Side-chain replacements in a minibinder against a putative HugZ protein

The site on this putative HugZ protein from Puniceispirillum posed a problem of mixed chemistry. Leucine, isoleucine and phenylalanine side chains lay among aspartates, serines and exposed backbone groups, so a binder had to cover nonpolar surface without leaving the polar groups beside it unpaired. The starting design was an 80-residue helical minibinder. All structures and binding outcomes below were computed, and none was tested by experiment.

Target sequence (possibly a single domain of the protein): MDKNDSKDIDHVSIARDIDRLLACKSLIVTTALANEIPEIGTAPFINHDESLYIYSSHLSKHTRVLLETKKAHFMLCQDECDTQNIWARHRLKFTAGINEIARDDADFPLLCDKFESAFGPTMGLIRDFADFHMLRLKPVSGVLVLGFAKAFEVKGPDFEIVSHLRSA

Starting binder sequence: SLRDQVRSGLIAMAYQFEDEGVGFNQFDPDDDEDSEQLDEVAELVADALVAGKPPGEWTSQDVIDAYIPAAAEVRRRAAQ

Predicted structure:
């Protein structure tokens, strides 16, 4: 039974479901210092080169905590209005390493342009604000749920399926 | 334009800062009256930013410092 789990997996269909989740406009992110209640928030993001990017000010506590911990969980969920059975809502819950893209990095203006293209002219004002940080979320590992008995252990950065998670 | 960029930035800052006591969220862009007042606030903030520092040196704090008196002024005008 366990030896055949990978043979029963429709990798093409699952890759499409992951791509659909990655087409969301925002994610939920959490991070925590040791022994503290996690910070949680939503953030618009772009997907580029096997990473997710958010752009946030260090005046916000969650940004300062992300910069210190250099790690987070993120979650992408199917919209409730597109979910026929709420108990089977599609979701991807993942750990990520965090690193900052420096303002003098050649990628920084490119990423700012991608944010402006995806979300409109809001970046025009804040893209040059020194208190904002471009944060790269590098996917490490997590769980993908596509419905009842359709939960998978997944690893990054390319969201490769590691195993089909089944009850004991 | 700079005013349009500032207007959009204020909406994004209302999202990003939630409520830091600044009151970025007091103008609902989907409400006609608030939208017009937000246009006026954005113009005042843009003028203050230009008068204070060269572009490229601005920070969120510069926007906050300009926004607070601008928002108060626009609300005061509307109350008359």
């Amino acid at each position: 039974m366990d030896k055949n789990d990978s043979k029963d997996i429709d990798h093409v269909s699952i890759a499409r479901d992951i791509d659909r989740l990655l087409a969301c406009k925002s994610l939920i992110v959490t991070t925590a210092l040791a022994n503290e209640i996690p910070e949680i928030g939503t953030a618009p993001f772009i997907n580029h080169d096997e990473s997710l990017y958010i752009y946030s000010s260090h005046l916000s506590k969650h940004t300062r905590v992300l910069l210190e911990t250099k790690k987070a969980h993120f979650m992408l969920c199917q919209d409730e209005c597109d979910t026929q059975n709420i108990w089977a809502r599609h979701r991807l819950k993942f750990t990520a390493g965090i690193n900052e893209i420096a303002r003098d990095d050649a990628d920084f203006p490119l990423l700012c342009d991608k944010f402006e293209s995806a979300f409109g002219p809001t970046m025009g004002l804040i893209r040059d604000f020194a208190d904002f940080h471009m944060l790269r979320l590098k996917p490490v590992s997590g769980v993908l749920v596509l419905g009842f008995a359709k939960a998978f252990e997944v690893k990054g950065p390319d969201f490769e399926i590691v195993s089909h998670l089944r009850s004991a | 334009s700079l005013r349009d960029q500032v207007r959009s930035g204020l909406i994004a800052m209302a999202y990003q800062f939630e409520d830091e006591g600044v009151g970025f969220n007091q103008f609902d862009p989907d409400d006609d009256e608030d939208s017009e007042q937000l246009d006026e606030v954005a113009e005042l903030v843009a003028d203050a930013l230009v008068a204070g520092k060269p572009p490229g040196e601005w920070t969120s704090q510069d926007v906050i410092d300009a926004y607070i008196p601008a928002a108060a002024e626009v609300r005061r005008r509307a109350a008359q």

In the starting model, the binder's first helix placed Ser8 against target Pro121, Ala12 against target Thr122, and Phe17 against target Ser57 and Leu59. Binder Tyr15 and Gln16 hydrogen-bonded to target Thr42 and the backbone of target Tyr55, respectively. Binder Trp58, in a loop, lay on target Leu125 and Phe129. In the third helix, binder Val63 also met Phe129, while binder Ser60 hydrogen-bonded to target Asp131 through both backbone and side chain.

Each candidate was made from, and compared with, the parent sequence, meaning the best design up to that point. All replacements were in the binder.

(1) G9L improved predicted binding. Gly9, in the first helix, had only grazed target Thr122 and Leu125, whereas leucine rested against both and reached target Ile126 and Phe129. A nonpolar side chain probably filled space that glycine had left empty over this hydrophobic patch. Binder Gln5 also gained contact with Leu125 and a hydrogen bond to the backbone of target Pro121, while binder Ala12 left Thr122. This candidate became the parent sequence.

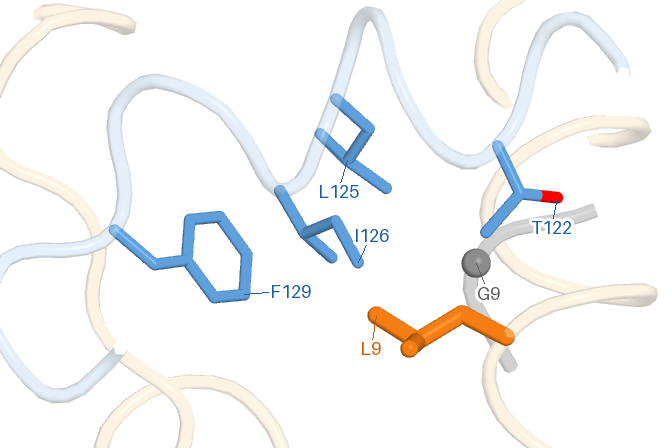
G9L beside target Thr122, Leu125, Ile126 and Phe129, with the old side chain in gray, the new one in orange and target residues in blue. These views use one predicted model apiece and draw its polar contacts as dashes; some don't hold up in repeat predictions, and the text doesn't count them.

(2) Q5N+F17W+I64E underperformed in silico. The shorter Asn5 kept contact with target Leu125 but lost target Pro121, including the hydrogen bond. Trp17 lay against target Ile126 and Phe132 instead of Ser57, and Glu64 lost the slight contact that isoleucine had made with target Leu59. The binder also shifted on the target, possibly to accommodate the larger ring, although no single replacement could be blamed. The parent sequence was retained.

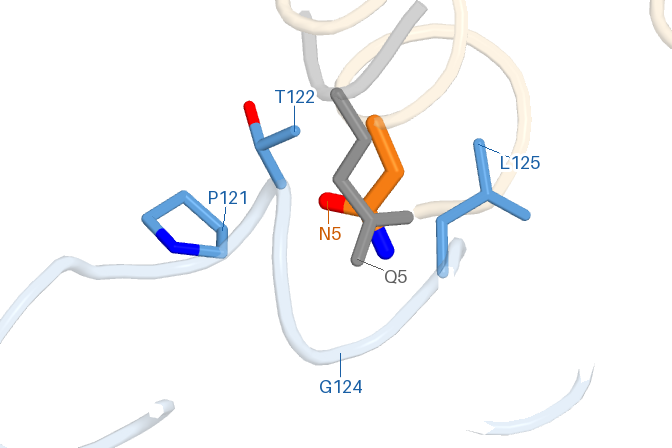
Q5N with target Pro121, Thr122 and Leu125.

(3) With V6F, predicted binding was essentially unchanged. Phenylalanine turned a marginal contact between the first helix and target Leu125 into a full one, but binder Gln5 lost its hydrogen bond to target Pro121. The gain and loss may have cancelled, and the replacement was not adopted at this step.

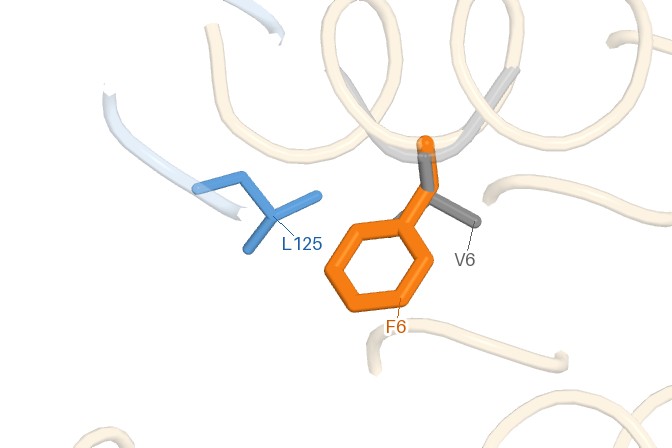
V6F with target Leu125.

(4) L2I+Q5L+L9I was disfavored by the calculation. Ile2 lost a faint contact with target Leu125, and Leu5 stayed on target Pro121 without the hydrogen bond or the Leu125 contact. Ile9 held target Thr122, Leu125 and Ile126 but no longer reached Phe129, perhaps because isoleucine branches closer to the backbone than leucine. Binder Ser8 gained contact with Thr122. The three effects could not be separated, and none of the replacements was kept.

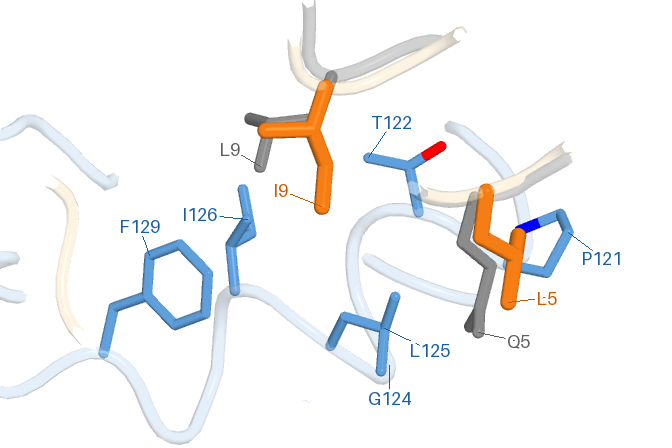
L9I and Q5L with target Pro121, Thr122, Leu125, Ile126 and Phe129.

(5) S60V lowered computed binding. Valine kept the backbone hydrogen bond to target Asp131 and added contacts with target Leu59, Phe129, Asp131 and Phe132, but it had no hydroxyl for the side-chain hydrogen bond. Because this was the only replacement, the result suggested that a polar partner for the aspartate was worth more here than extra nonpolar contact. Binder Ser60 was retained.

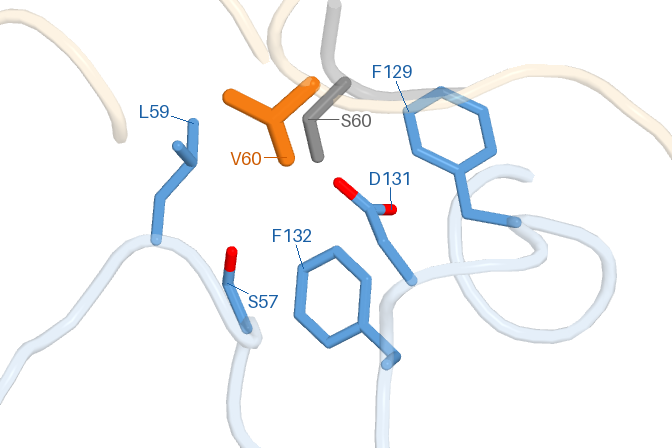
S60V with target Leu59, Phe129, Asp131 and Phe132.

(6) Q5Y reduced predicted binding. Tyrosine remained against target Pro121 but gave up the hydrogen bond and the contact with target Leu125, and binder Leu9 lost target Ile126. The bulky ring may have disturbed the seating of the first helix. The hydrogen bond alone was an unlikely explanation, since candidate 3 had lost it without a net penalty. The parent sequence stood.

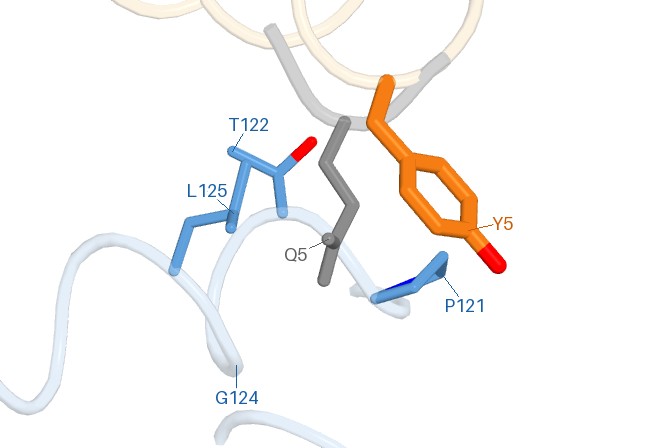
Q5Y with target Pro121, Thr122 and Leu125.

(7) V6I+F24L+G56S performed about as well as the parent sequence in silico. Ile6 only skimmed target Leu125, and Ser56 target Asp128, as their predecessors had, while loop position 24 stayed clear of the target. Binder Glu20 gained contacts with target Leu59 and Ser60 and a hydrogen bond to the backbone of target Lys61. These gains may have been offset by the loss of the Gln5 hydrogen bond and of binder Leu9's contact with target Ile126. The set was not carried forward.

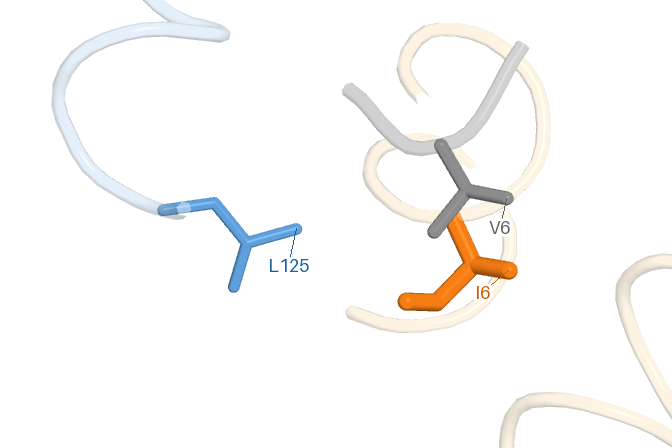
V6I with target Leu125.

(8) V22T+G23P+D32P left computed binding at about the same level. Positions 22 and 23, in a loop, and position 32, in the second helix, made no lasting target contact before or after, consistent with that result. Elsewhere, binder Glu20 hydrogen-bonded to the target Lys61 backbone and binder Ile64 met target Leu59, while binder Gln5 left target Leu125. The parent sequence was kept.

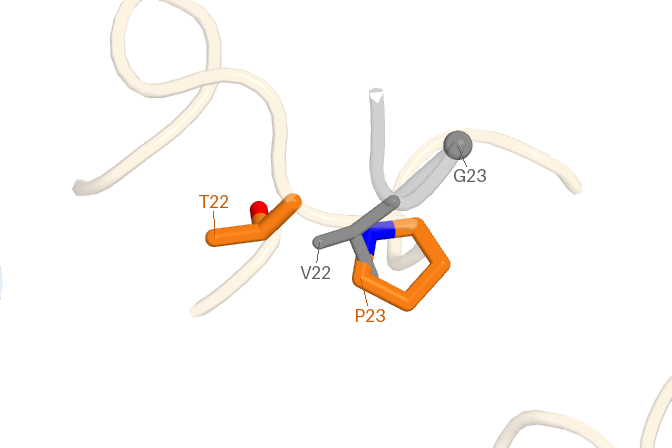
V22T and G23P, with no target residue near enough to be drawn.

(9) L9R+W58H+S60A sharply reduced predicted binding. No reliable binding arrangement was obtained, so the new contacts were unknown. The replacements put a charge where Leu9 had covered the hydrophobic patch, shrank the ring that had covered target Leu125 and Phe129, and removed the hydroxyl that had bonded to target Asp131. Any of these could have contributed, and all were discarded.

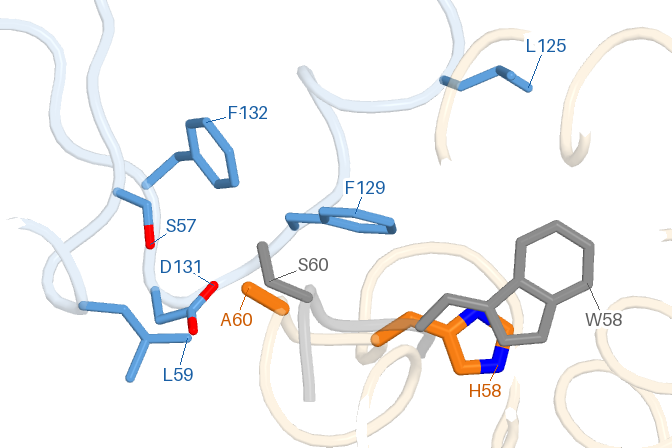
S60A and W58H with target Leu59, Leu125, Phe129, Asp131 and Phe132.

(10) F17W+W58Y+T59W was strongly disfavored by the calculation, which could not place the binder with confidence. In the parent sequence, Phe17 had met target Ser57, Trp58 had covered target Leu125 and Phe129, and Thr59 had lightly touched target Phe129, Ala130 and Asp131. Tryptophan may have been too large at position 17 or 59, but the cause was unresolved. The candidate was dropped.

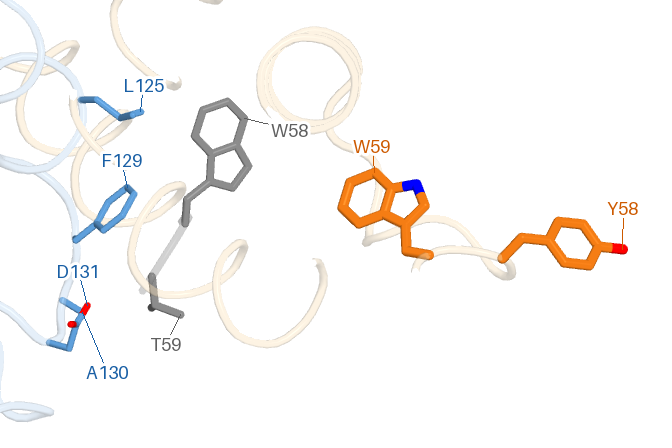
W58Y and T59W, laid onto the parent sequence's pose, with target Leu125, Phe129, Ala130 and Asp131.

(11) L2I+Q16N+F17N made no appreciable difference to predicted binding. Ile2 remained at the fringe of target Leu125, Asn16 lost a slight contact with target Pro44, and Asn17 lost the contact that phenylalanine had made with target Ser57. Binder Thr59 gained contact with target Asp131. The ring at position 17 therefore appeared dispensable in this setting, although the parent sequence was not replaced.

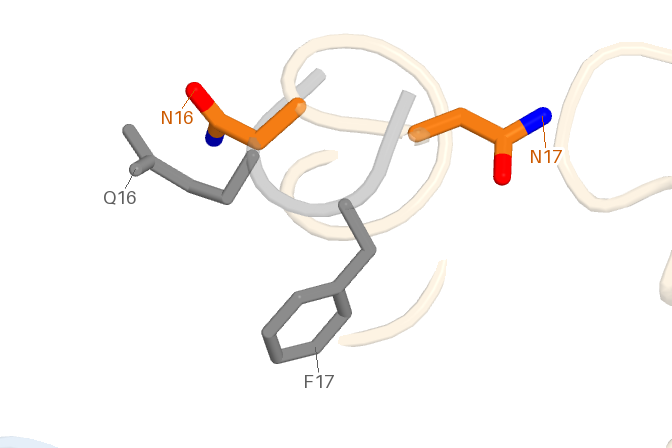
F17N and Q16N, with the old binder laid onto the new pose and no target residue near enough to be drawn.

(12) With Q5Y+S60K+I64L, computed binding fell steeply. The binder's placement was too uncertain to assign contacts. Tyr5 had already been unfavorable alone, and position 64 had been only marginally in touch with target Leu59. Although lysine complements an aspartate in charge, its long chain may not have fitted where binder Ser60 had bonded closely to target Asp131. None of the replacements was kept.

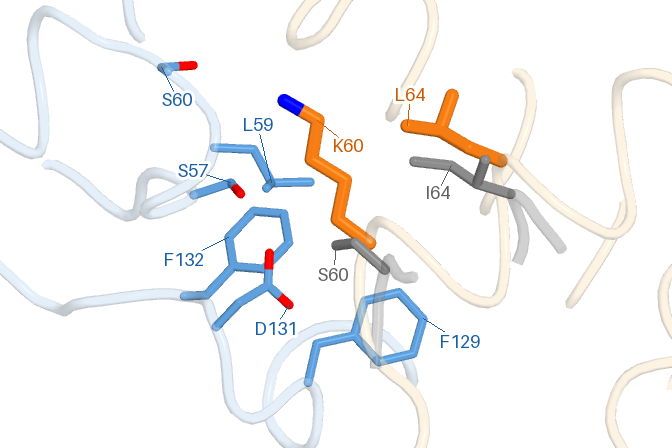
S60K and I64L with target Leu59, Phe129, Asp131 and Phe132.

(13) E36D was neutral in the calculation. Neither glutamate nor aspartate at this second-helix position made a persistent target contact, so shortening the side chain while keeping its charge probably left the interface alone. Glu36 was retained.

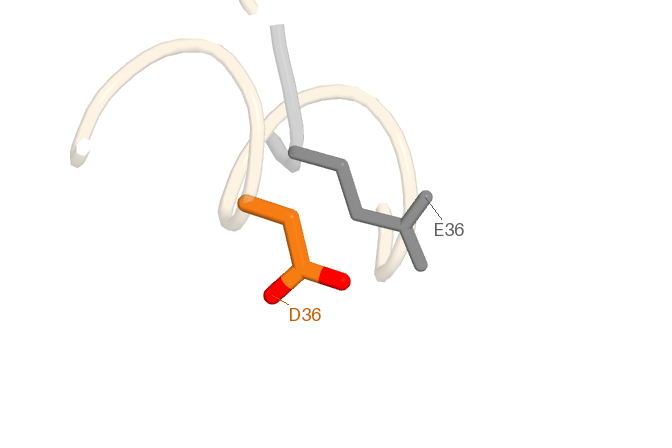
E36D, with no target residue near enough to be drawn.

(14) V6A+L9F+F17Y underperformed the parent sequence in silico. Ala6 stayed marginal to target Leu125. Phe9 kept all of leucine's partners and added target Phe132, and Tyr17 extended from target Ser57 to target Leu59 and Ser60. Binder Gln5 lost its hydrogen bond, but the otherwise broader contacts did not explain the decline. The candidate was set aside.

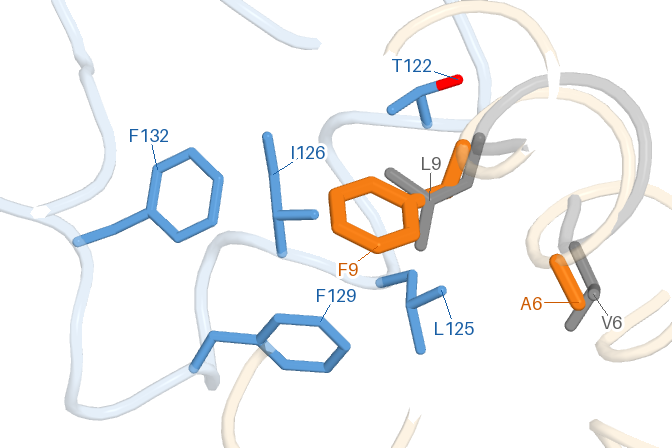
L9F and V6A with target Thr122, Leu125, Ile126, Phe129 and Phe132.

(15) S8G+G56L+T59V greatly reduced predicted binding, and no dependable model of the complex emerged. The original residues had made only glancing contacts, Ser8 with target Thr122, Gly56 with target Asp128, and Thr59 with target Phe129 to Asp131. The cause may instead have lain in the binder's own structure, since glycine tends to destabilize helices, and leucine and valine could have altered the loop leading into the third helix. The parent sequence was retained.

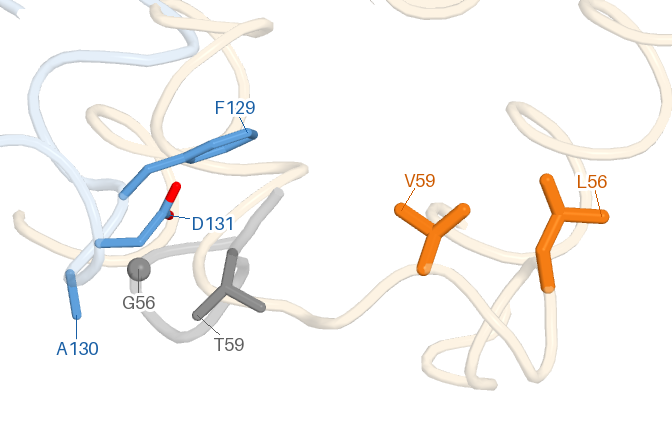
T59V and G56L, laid onto the parent sequence's pose, with target Phe129, Ala130 and Asp131.

(16) Q5L+G23R+W58R outperformed the parent sequence in silico. Leu5 stayed on target Pro121 while losing the hydrogen bond and target Leu125, and Arg23 made no lasting target contact. Arg58 also gave up Leu125, but lay against target Phe129 and formed a backbone-to-backbone hydrogen bond with target Ala130. Binder Thr59 gained contact with target Asp131, and binder Glu20 with target Leu59. Closer pairing of the two loops was a plausible cause, though no replacement was isolated and Q5L had also been part of the disfavored candidate 4. All three entered the parent sequence.

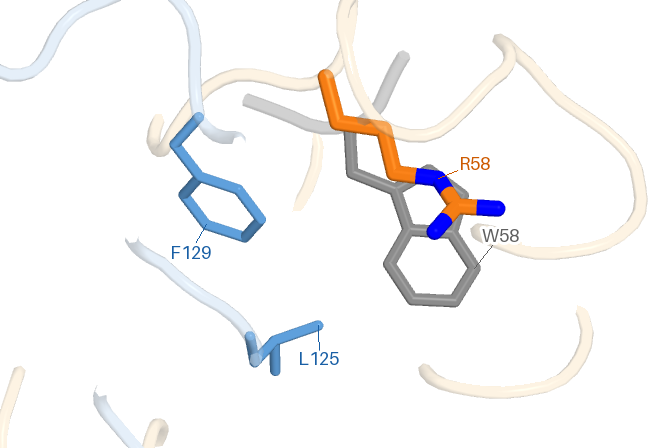
W58R with target Leu125 and Phe129.

(17) With V6F+V22I+Y67F, computed binding went up. Phe6 made full contact with target Leu125, and Ile22 reached target Leu59, which binder Glu20 left. Position 67, in the third helix, remained away from the target. V6F alone had been neutral in candidate 3, but there was now no Gln5 hydrogen bond to lose, and the preceding step had left Leu125 less covered. The gain could have come from this changed context, from Ile22 or from the combination. All three replacements were adopted.

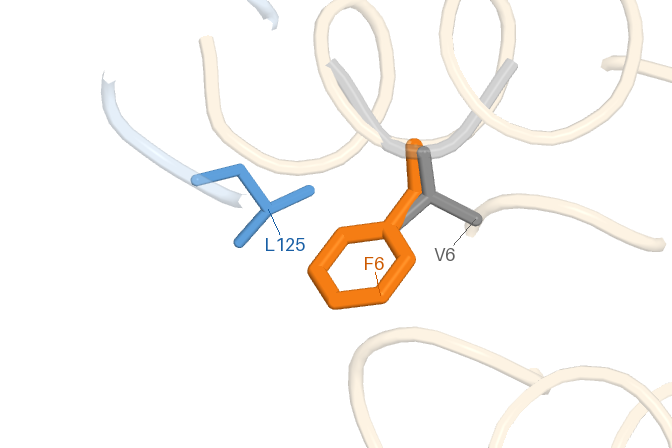
V6F with target Leu125.

Candidate 17 was the best design overall. It carried Q5L+V6F+G9L+V22I+G23R+W58R+Y67F, its predicted binding was greatly improved over the start, and its interface was modelled with confidence.

Final binder sequence: SLRDLFRSLLIAMAYQFEDEGIRFNQFDPDDDEDSEQLDEVAELVADALVAGKPPGERTSQDVIDAFIPAAAEVRRRAAQ

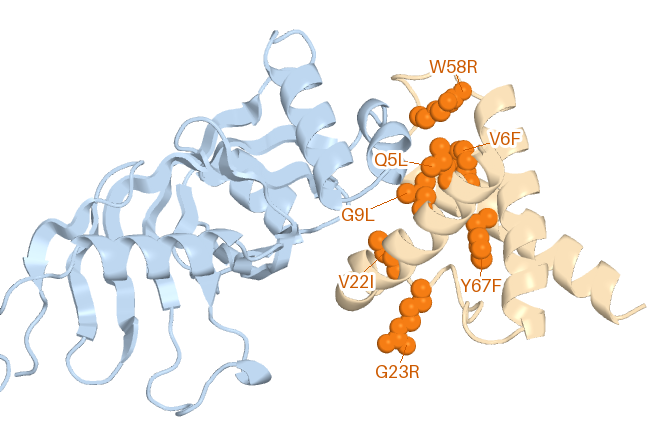
The whole final complex, with the target in pale blue, the binder in pale orange and side chains that differ from the start as orange spheres.

The predictions favored nonpolar coverage of the target surface from Pro121 to Phe129 by the binder's first helix. Leucine at position 9, against target Thr122, Leu125 and Phe129, was the only replacement shown to help alone, and candidates with isoleucine, phenylalanine or arginine there fared worse, always alongside other changes. Binder Leu5 and Phe6 completed this face, both meeting Leu125 in the final model and Leu5 also covering Pro121.

Along the target loop, the predictions favored hydrogen bonding. Binder position 60 was best as a small serine, bonding to target Asp131 through both hydroxyl and backbone. Binder Arg58 paired its backbone with target Ala130 and shared target Phe129 with binder Val63, while binder Pro55 and Thr59 met target Asp128 and Asp131, respectively. At the other side of the site, nonpolar Ile22 and the apparently replaceable Phe17 covered target Leu59, and binder Glu20 bonded to the target Lys61 backbone.

The clearest changes to avoid were tyrosine at binder position 5 and trading the Ser60 hydroxyl for nonpolar bulk. Tryptophan at position 17 or 59, histidine or tyrosine at 58, and S8G+G56L+T59V were also suspect, though tested only in combination. Additional contacts did not by themselves improve predicted binding, and replacements confined to positions away from the target had little computed effect.